The target is a DUF1858 domain-containing protein from Porphyromonas, possibly a single domain of it: MDADKIPQEDLSTPTSDGLDLTDTITGETRLADLLRSYPWLRDKLQSINPAFKMLTTPFARLMIPKVSVAMMSERSGTDLEELITKLGQLIAEHERAK

The starting design is a helical minibinder of 78 residues: NASEEERLRRRLRKRRLLRRLGRLMRRYRRAARRKAAAPGDEEEEEELMEEIDRLLDQMADVFFELGVIAAQEEADAQ

This is the structural model for those sequences.
């Protein structure tokens, strides 16, 4: 963690705390849990991959509890680490704009 | 024509997925009705809950694949 050469601020911590959700989100993360915490996220998923537009349909409510981030990656062809990173970026950007 | 053949293959796959989803949905509805009609039978209720859970997993897989096809169809229509 000390490969960071930017000037140190009083904000430095023993762990990276800059809203880095990529350490919290995994392939095992359930989509339903993400949507409970971030309900707006459902309408933003298609910006990652157009196939995720189907999650905005009313029928999807029946299926969402069975969907994991790993399933989203596998079924859409989106790289898992890329998906996790983009999910974290969407959440961080939205939380900053509040 | 590879683009035309790809669209045909996609249409055939979509049809197969829709038939499977229909079969899964009918089994789901039947299991849900049986569960509702037999309150108090703990062993049967547990078996039906497990069947429903399995059916929902399979339906989610099919539904997701249909979402991919829908995105491809939308891209081709542009």
């Amino acid at each position: 963690m000390d490969a960071d050469k930017i000037p140190q601020e009083d904000l430095s911590t023993p762990t990276s705390d800059g809203l880095d959700l990529t350490d919290t989100i995994t392939g095992e993360t359930r989509l339903a849990d993400l949507l409970r915490s971030y309900p707006w996220l459902r309408d933003k998923l298609q910006s990652i991959n157009p196939a995720f537009k189907m999650l905005t349909t009313p029928f999807a409510r029946l299926m969402i509890p069975k969907v994991s981030v790993a399933m989203m990656s596998e079924r859409s062809g989106t790289d898992l680490e890329e998906l996790i990173t983009k999910l974290g970026q969407l959440i961080a950007e939205h939380e900053r704009a509040k | 024509n590879a683009s035309e053949e790809e669209r045909l293959r996609r249409r055939l796959r979509k049809r197969r997925l829709l038939r499977r989803l229909g079969r899964l949905m009918r089994r789901y509805r039947r299991a849900a009705r049986r569960k509702a009609a037999a309150p108090g039978d703990e062993e049967e209720e547990e078996e039906l809950m497990e069947e429903i859970d399995r059916l929902l997993d399979q339906m989610a897989d099919v539904f997701f694949e249909l979402g991919v096809i829908a995105a491809q169809e939308e891209a081709d229509a542009q």

The site is a largely helical stretch of the target from P50 to S76, where nonpolar side chains, including M54, F59, L62, M63 and M71, lie among the basic K53, K66 and R75. The binder meets it mainly with helix 2, joined by helix 1. All structures and binding effects described here come from computation, not measurement. Each variant is built on the parent, the best design up to that point.

## Variant 1

With M25R+F63Y+A71L introduced, predicted affinity falls sharply. No reliable pose emerges. In the parent, binder F63 lies against target M54, F59, A60 and M63, where a tyrosine hydroxyl may lack a partner. The other changes put charge beside target F59 and bulk beside target P50 and A51.

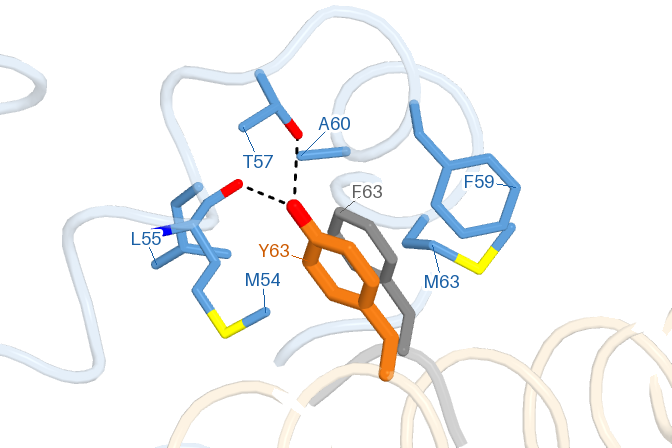
F63Y, with the old side chain gray, the new one orange, and target residues including M54, F59, A60 and M63 blue. Only one of the repeated predictions is pictured each time, with dashes for its possible hydrogen bonds; a bond that most other predictions lack is treated as absent in the text.

## Variant 2

Y28E+D61H+A71L leaves modelled binding far below the parent's. The complex is too uncertain to interpret. Binder Y28, which rests on target L62, becomes an acid, and binder D61 gives up the charge that pairs with target R75; either could be costly.

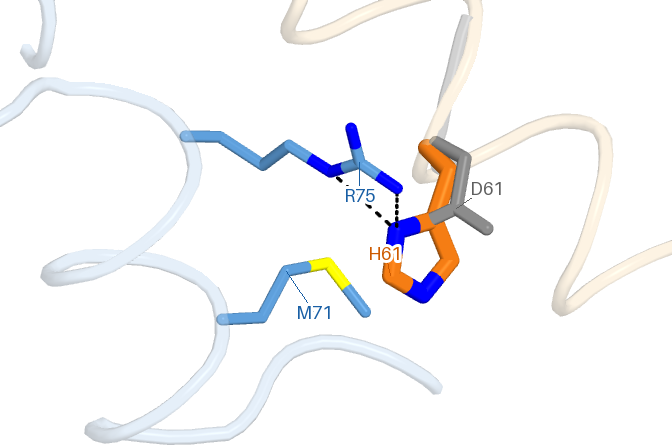
D61H beside target M71 and R75.

## Variant 3

The L56M+F64S+A71F form is predicted to grip the target much less tightly. Its placement is unresolved. The parent's F64 nestles among target F52, M54, V67, M71, M72 and R75, and serine would probably leave that space unfilled, though the other changes may contribute.

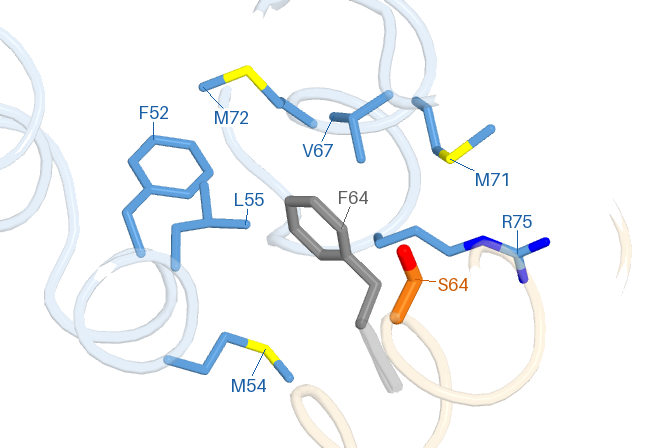
F64S among target F52, M54, V67, M71, M72 and R75.

## Variant 4

If you make L21F+Y28R+G67A, predicted binding goes up. Binder F21 reaches target F59 and M63, whereas leucine has no stable contact. Binder A67 settles onto target A51 and M54, which glycine only grazes, and binder A70 also meets M54. This added nonpolar contact, perhaps helped by alanine's preference for helices, seems to outweigh losses in helix 1: R28 only brushes target L62, and M25 leaves target F59. All three changes carry forward.

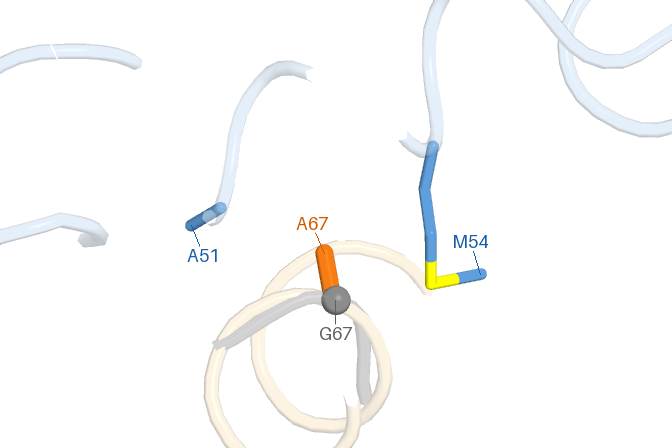
G67A next to target A51 and M54.

## Variant 5

With R28P+L56I+D61I, computed affinity drops steeply. Binder I56 keeps leucine's contact with target K66 but misses L62, and binder I61 touches target R75 without the former salt bridge. Proline may distort helix 1, consistent with binder F21 losing target M63.

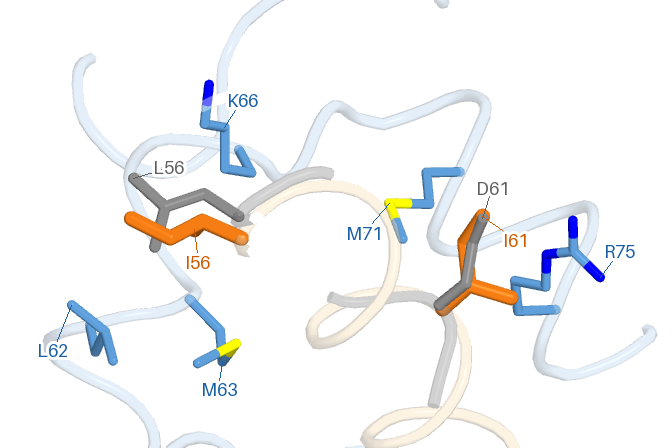
L56I and D61I with target L62, M63, K66, M71 and R75.

## Variant 6

Relative to the parent, F21L+D57N+A71E greatly weakens predicted binding. Binder L21 loses the ring's contacts with target F59 and M63, while binder N57 stays against target K66 without a salt bridge. Binder E71 forms a new one with target K53, but neighboring A67 and A70 lose packing. An extra charge pair apparently cannot repay these losses.

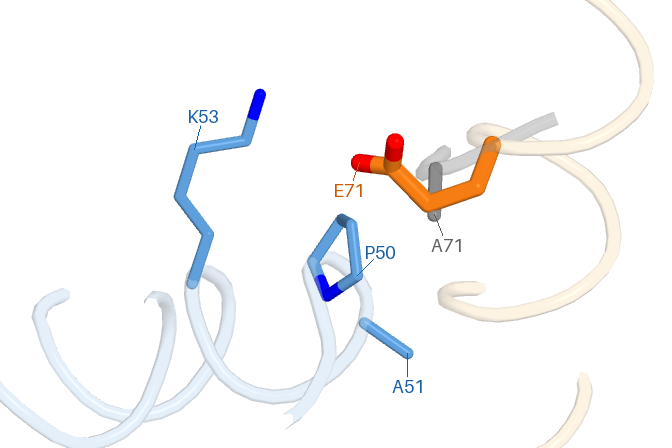
A71E near target P50, A51 and K53.

## Variant 7

The M59Q+F63E+A70V form holds the target far more weakly in the model. No dependable pose is found. In the parent, binder M59 and F63 both cover target M63, so a polar amide and an acid there would likely be expensive to bury.

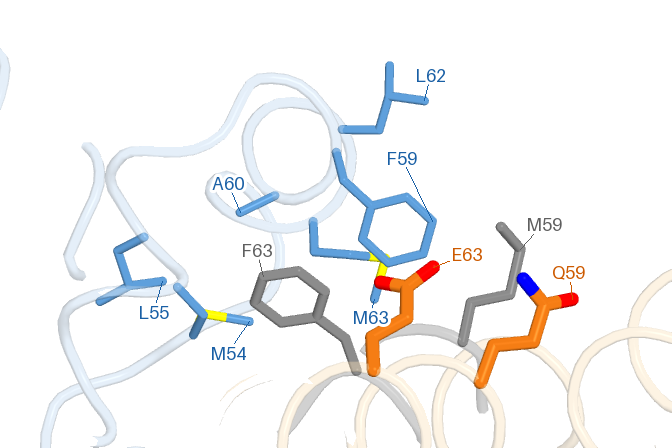
F63E and M59Q facing target M54, F59, A60, L62 and M63.

## Variant 8

Make D61E+F64H+A71I, and expected binding goes down heavily. The binder's position becomes uncertain. Glutamate preserves the charge that faces target R75, but histidine is smaller and more polar than binder F64, and isoleucine may crowd target P50 and A51.

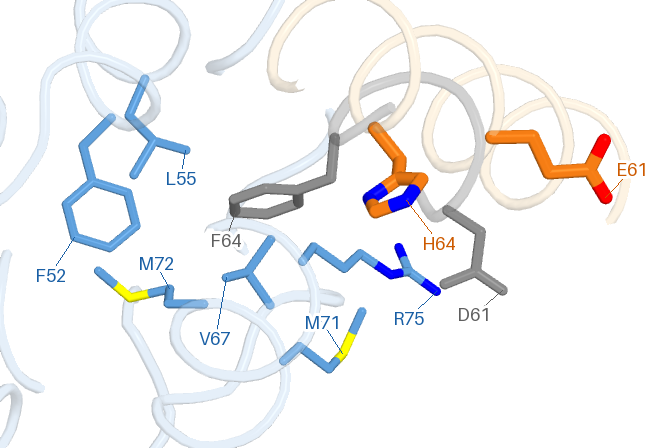
F64H and D61E with target F52, V67, M71, M72 and R75.

## Variant 9

Introducing R28S+F63I+A71H lowers predicted affinity drastically. There is no trustworthy complex to inspect. Isoleucine keeps binder position 63 nonpolar, so the flat ring's fit against target M54 and M63 may matter, but the enlarged residue at binder position 71 could equally be responsible.

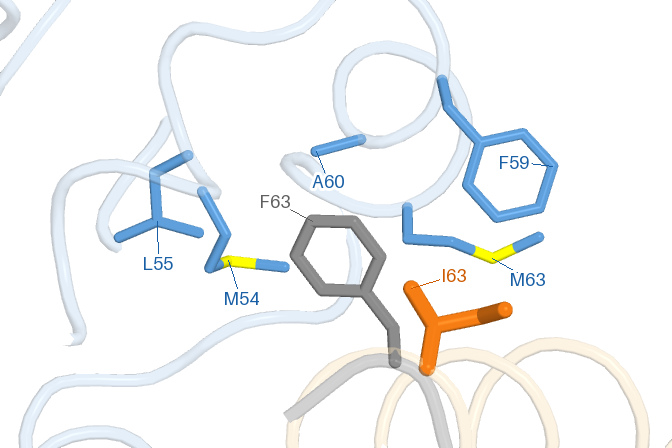
F63I beside target M54, L55, F59, A60 and M63.

## Variant 10

D53T+D57Q+A60Y brings a large deterioration in modelled binding. The pose is again undetermined. Both binder acids that pair with target K66 are neutralized, and tyrosine may be too large for the spot where binder A60 meets target M63 and M71.

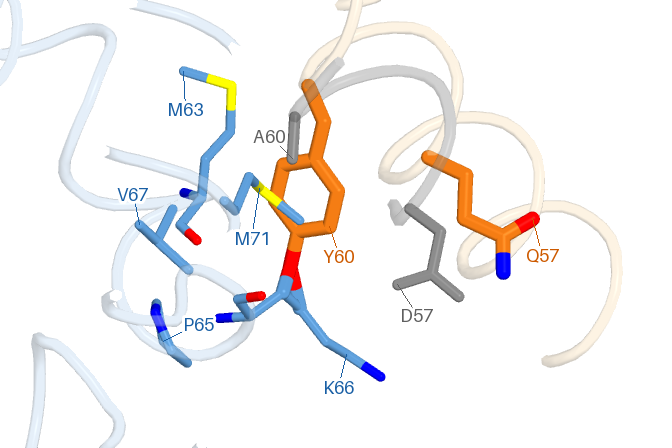
A60Y and D57Q near target M63, K66, V67 and M71.

## Variant 11

The R28I+L56D+D57E form is expected to grip less tightly. Binder D56 gains a salt bridge to target K66 but gives up leucine's packing on target L62. Meanwhile binder D53 and the lengthened E57 no longer pair with that lysine, so the new acid seems merely to replace existing partners.

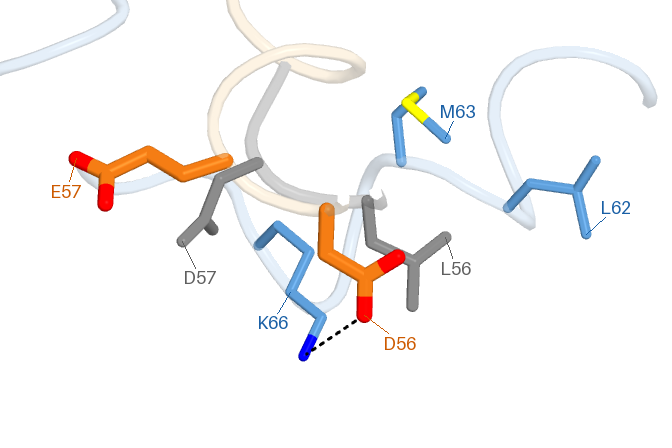
L56D and D57E with target L62, M63 and K66.

## Variant 12

If you make R28W+A67L+V68I, computed binding goes down a long way. Yet each larger side chain finds contact: binder W28 with target L62, and binder L67 and I68 with target R75. Elsewhere, binder F64 loses target F52, and binder L56 and D57 lose packing on target K66. The bulk may shift helix 2, though the contacts alone do not explain so large a decline.

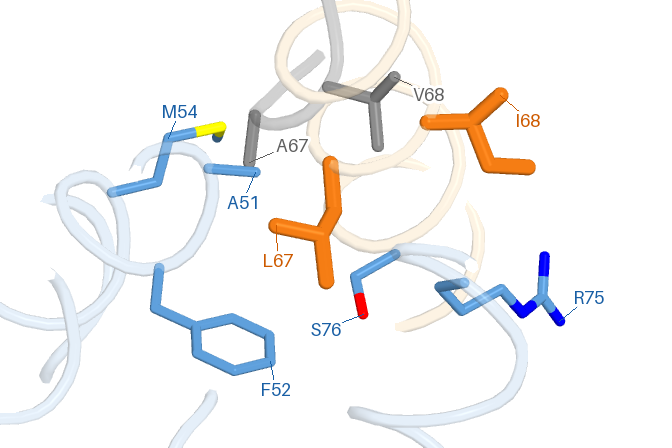
A67L and V68I alongside target A51, F52, M54, R75 and S76.

## Variant 13

With L56M+F63K+E74Y in place, predicted affinity plunges. No convincing arrangement is obtained. Lysine would bring a charge into the nonpolar patch around target M54 and M63, and tyrosine cannot reproduce binder E74's salt bridge to target K53.

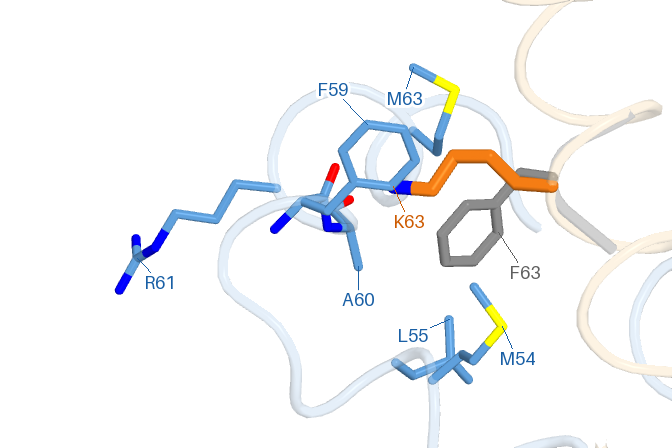
F63K, with the variant laid onto the parent's pose, near target M54, F59, A60 and M63.

## Variant 14

D57Q+D61T+F64Q worsens modelled binding compared with the parent. Binder Q57 trades a salt bridge with target K66 for a hydrogen bond to its backbone, and binder T61 touches target R75 without charge pairing. Binder Q64 meets target L55, M71 and R75 but loses the ring's contacts with F52, V67 and M72. A polar residue here can thus still yield a pose, though apparently a poorer fit.

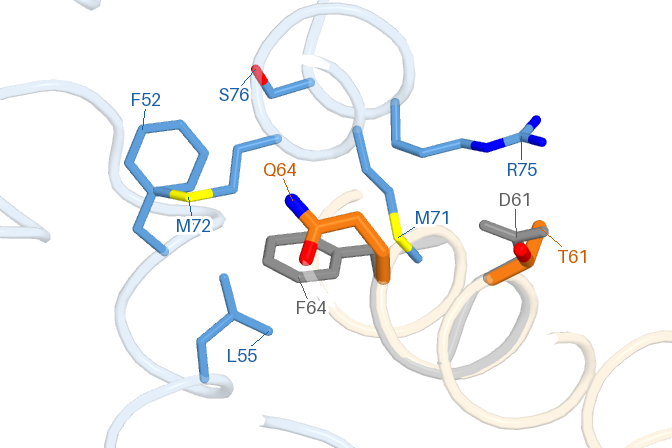
F64Q and D61T, with the parent laid onto the new pose, near target F52, L55, M71, M72 and R75.

## Variant 15

The E42G+D53S+A60V form is predicted to grip the target more tightly. Binder V60 touches target M63 and M71 as alanine does, plausibly filling the space better without tyrosine's bulk. Binder S53 replaces a salt bridge to target K66 with a hydrogen bond, while binder D57 keeps its pairing. Position 42, in a binder loop, has no stable target contact before or after. The credit cannot be divided, and all three changes enter the parent.

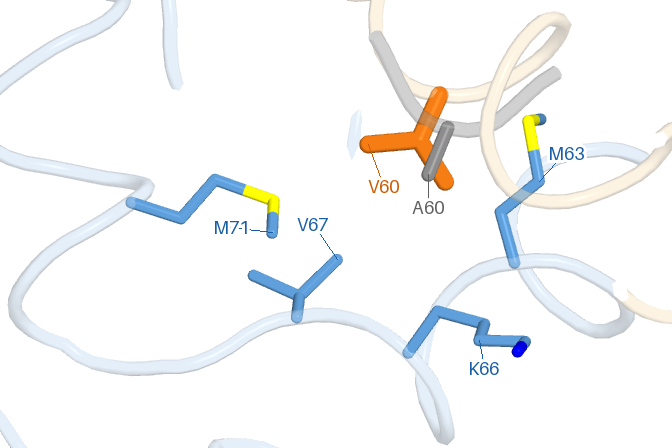
A60V with target M63, K66, V67 and M71.

## Variant 16

Making A67E+A71V+E74D sends predicted binding far down. The model cannot place the binder with confidence. The parent's alanines sit close against target P50, A51 and M54, where an acid or a branched side chain may not fit, and aspartate shortens the reach toward target K53.

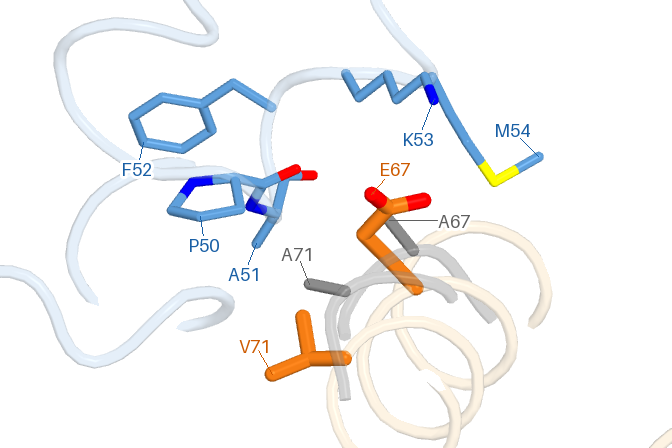
A67E and A71V beside target P50, A51, K53 and M54.

## What the target asks of a binder

The best design is variant 15, which carries L21F+Y28R+E42G+D53S+A60V+G67A and is predicted to bind far better than the start, with a confidently modelled interface: NASEEERLRRRLRKRRLLRRFGRLMRRRRRAARRKAAAPGDGEEEEELMEEISRLLDQMVDVFFELAVIAAQEEADAQ

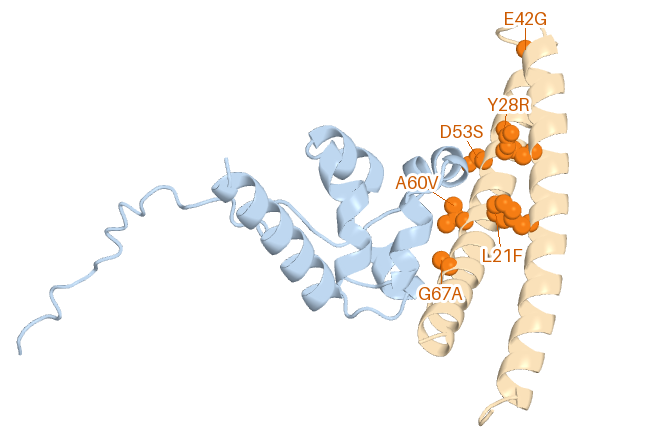
The final complex, with the target pale blue, the binder pale orange, and side chains that differ from the start as orange spheres.

Because changes always come in groups, preferences at single positions are inferences. The predictions favor a nonpolar center on the binder: F63 against target M54, L55, A60 and M63, and F64 against target F52, V67, M71, M72 and R75. Around it, binder F21, M59 and V60 cover target M63, while binder L56 and R28 rest on target L62.

Facing target P50, A51 and M54, they favor alanine at binder positions 67 and 71. At the rim, they favor acids matched to the target's bases: binder D57 to K66, D61 to R75, and E74 to K53. A neutral hydrogen-bonding serine can serve at binder position 53.

The predictions argue against replacing either central phenylalanine, enlarging those alanines, putting a large ring at binder position 60 or proline in helix 1, and giving up nonpolar packing for an extra salt bridge.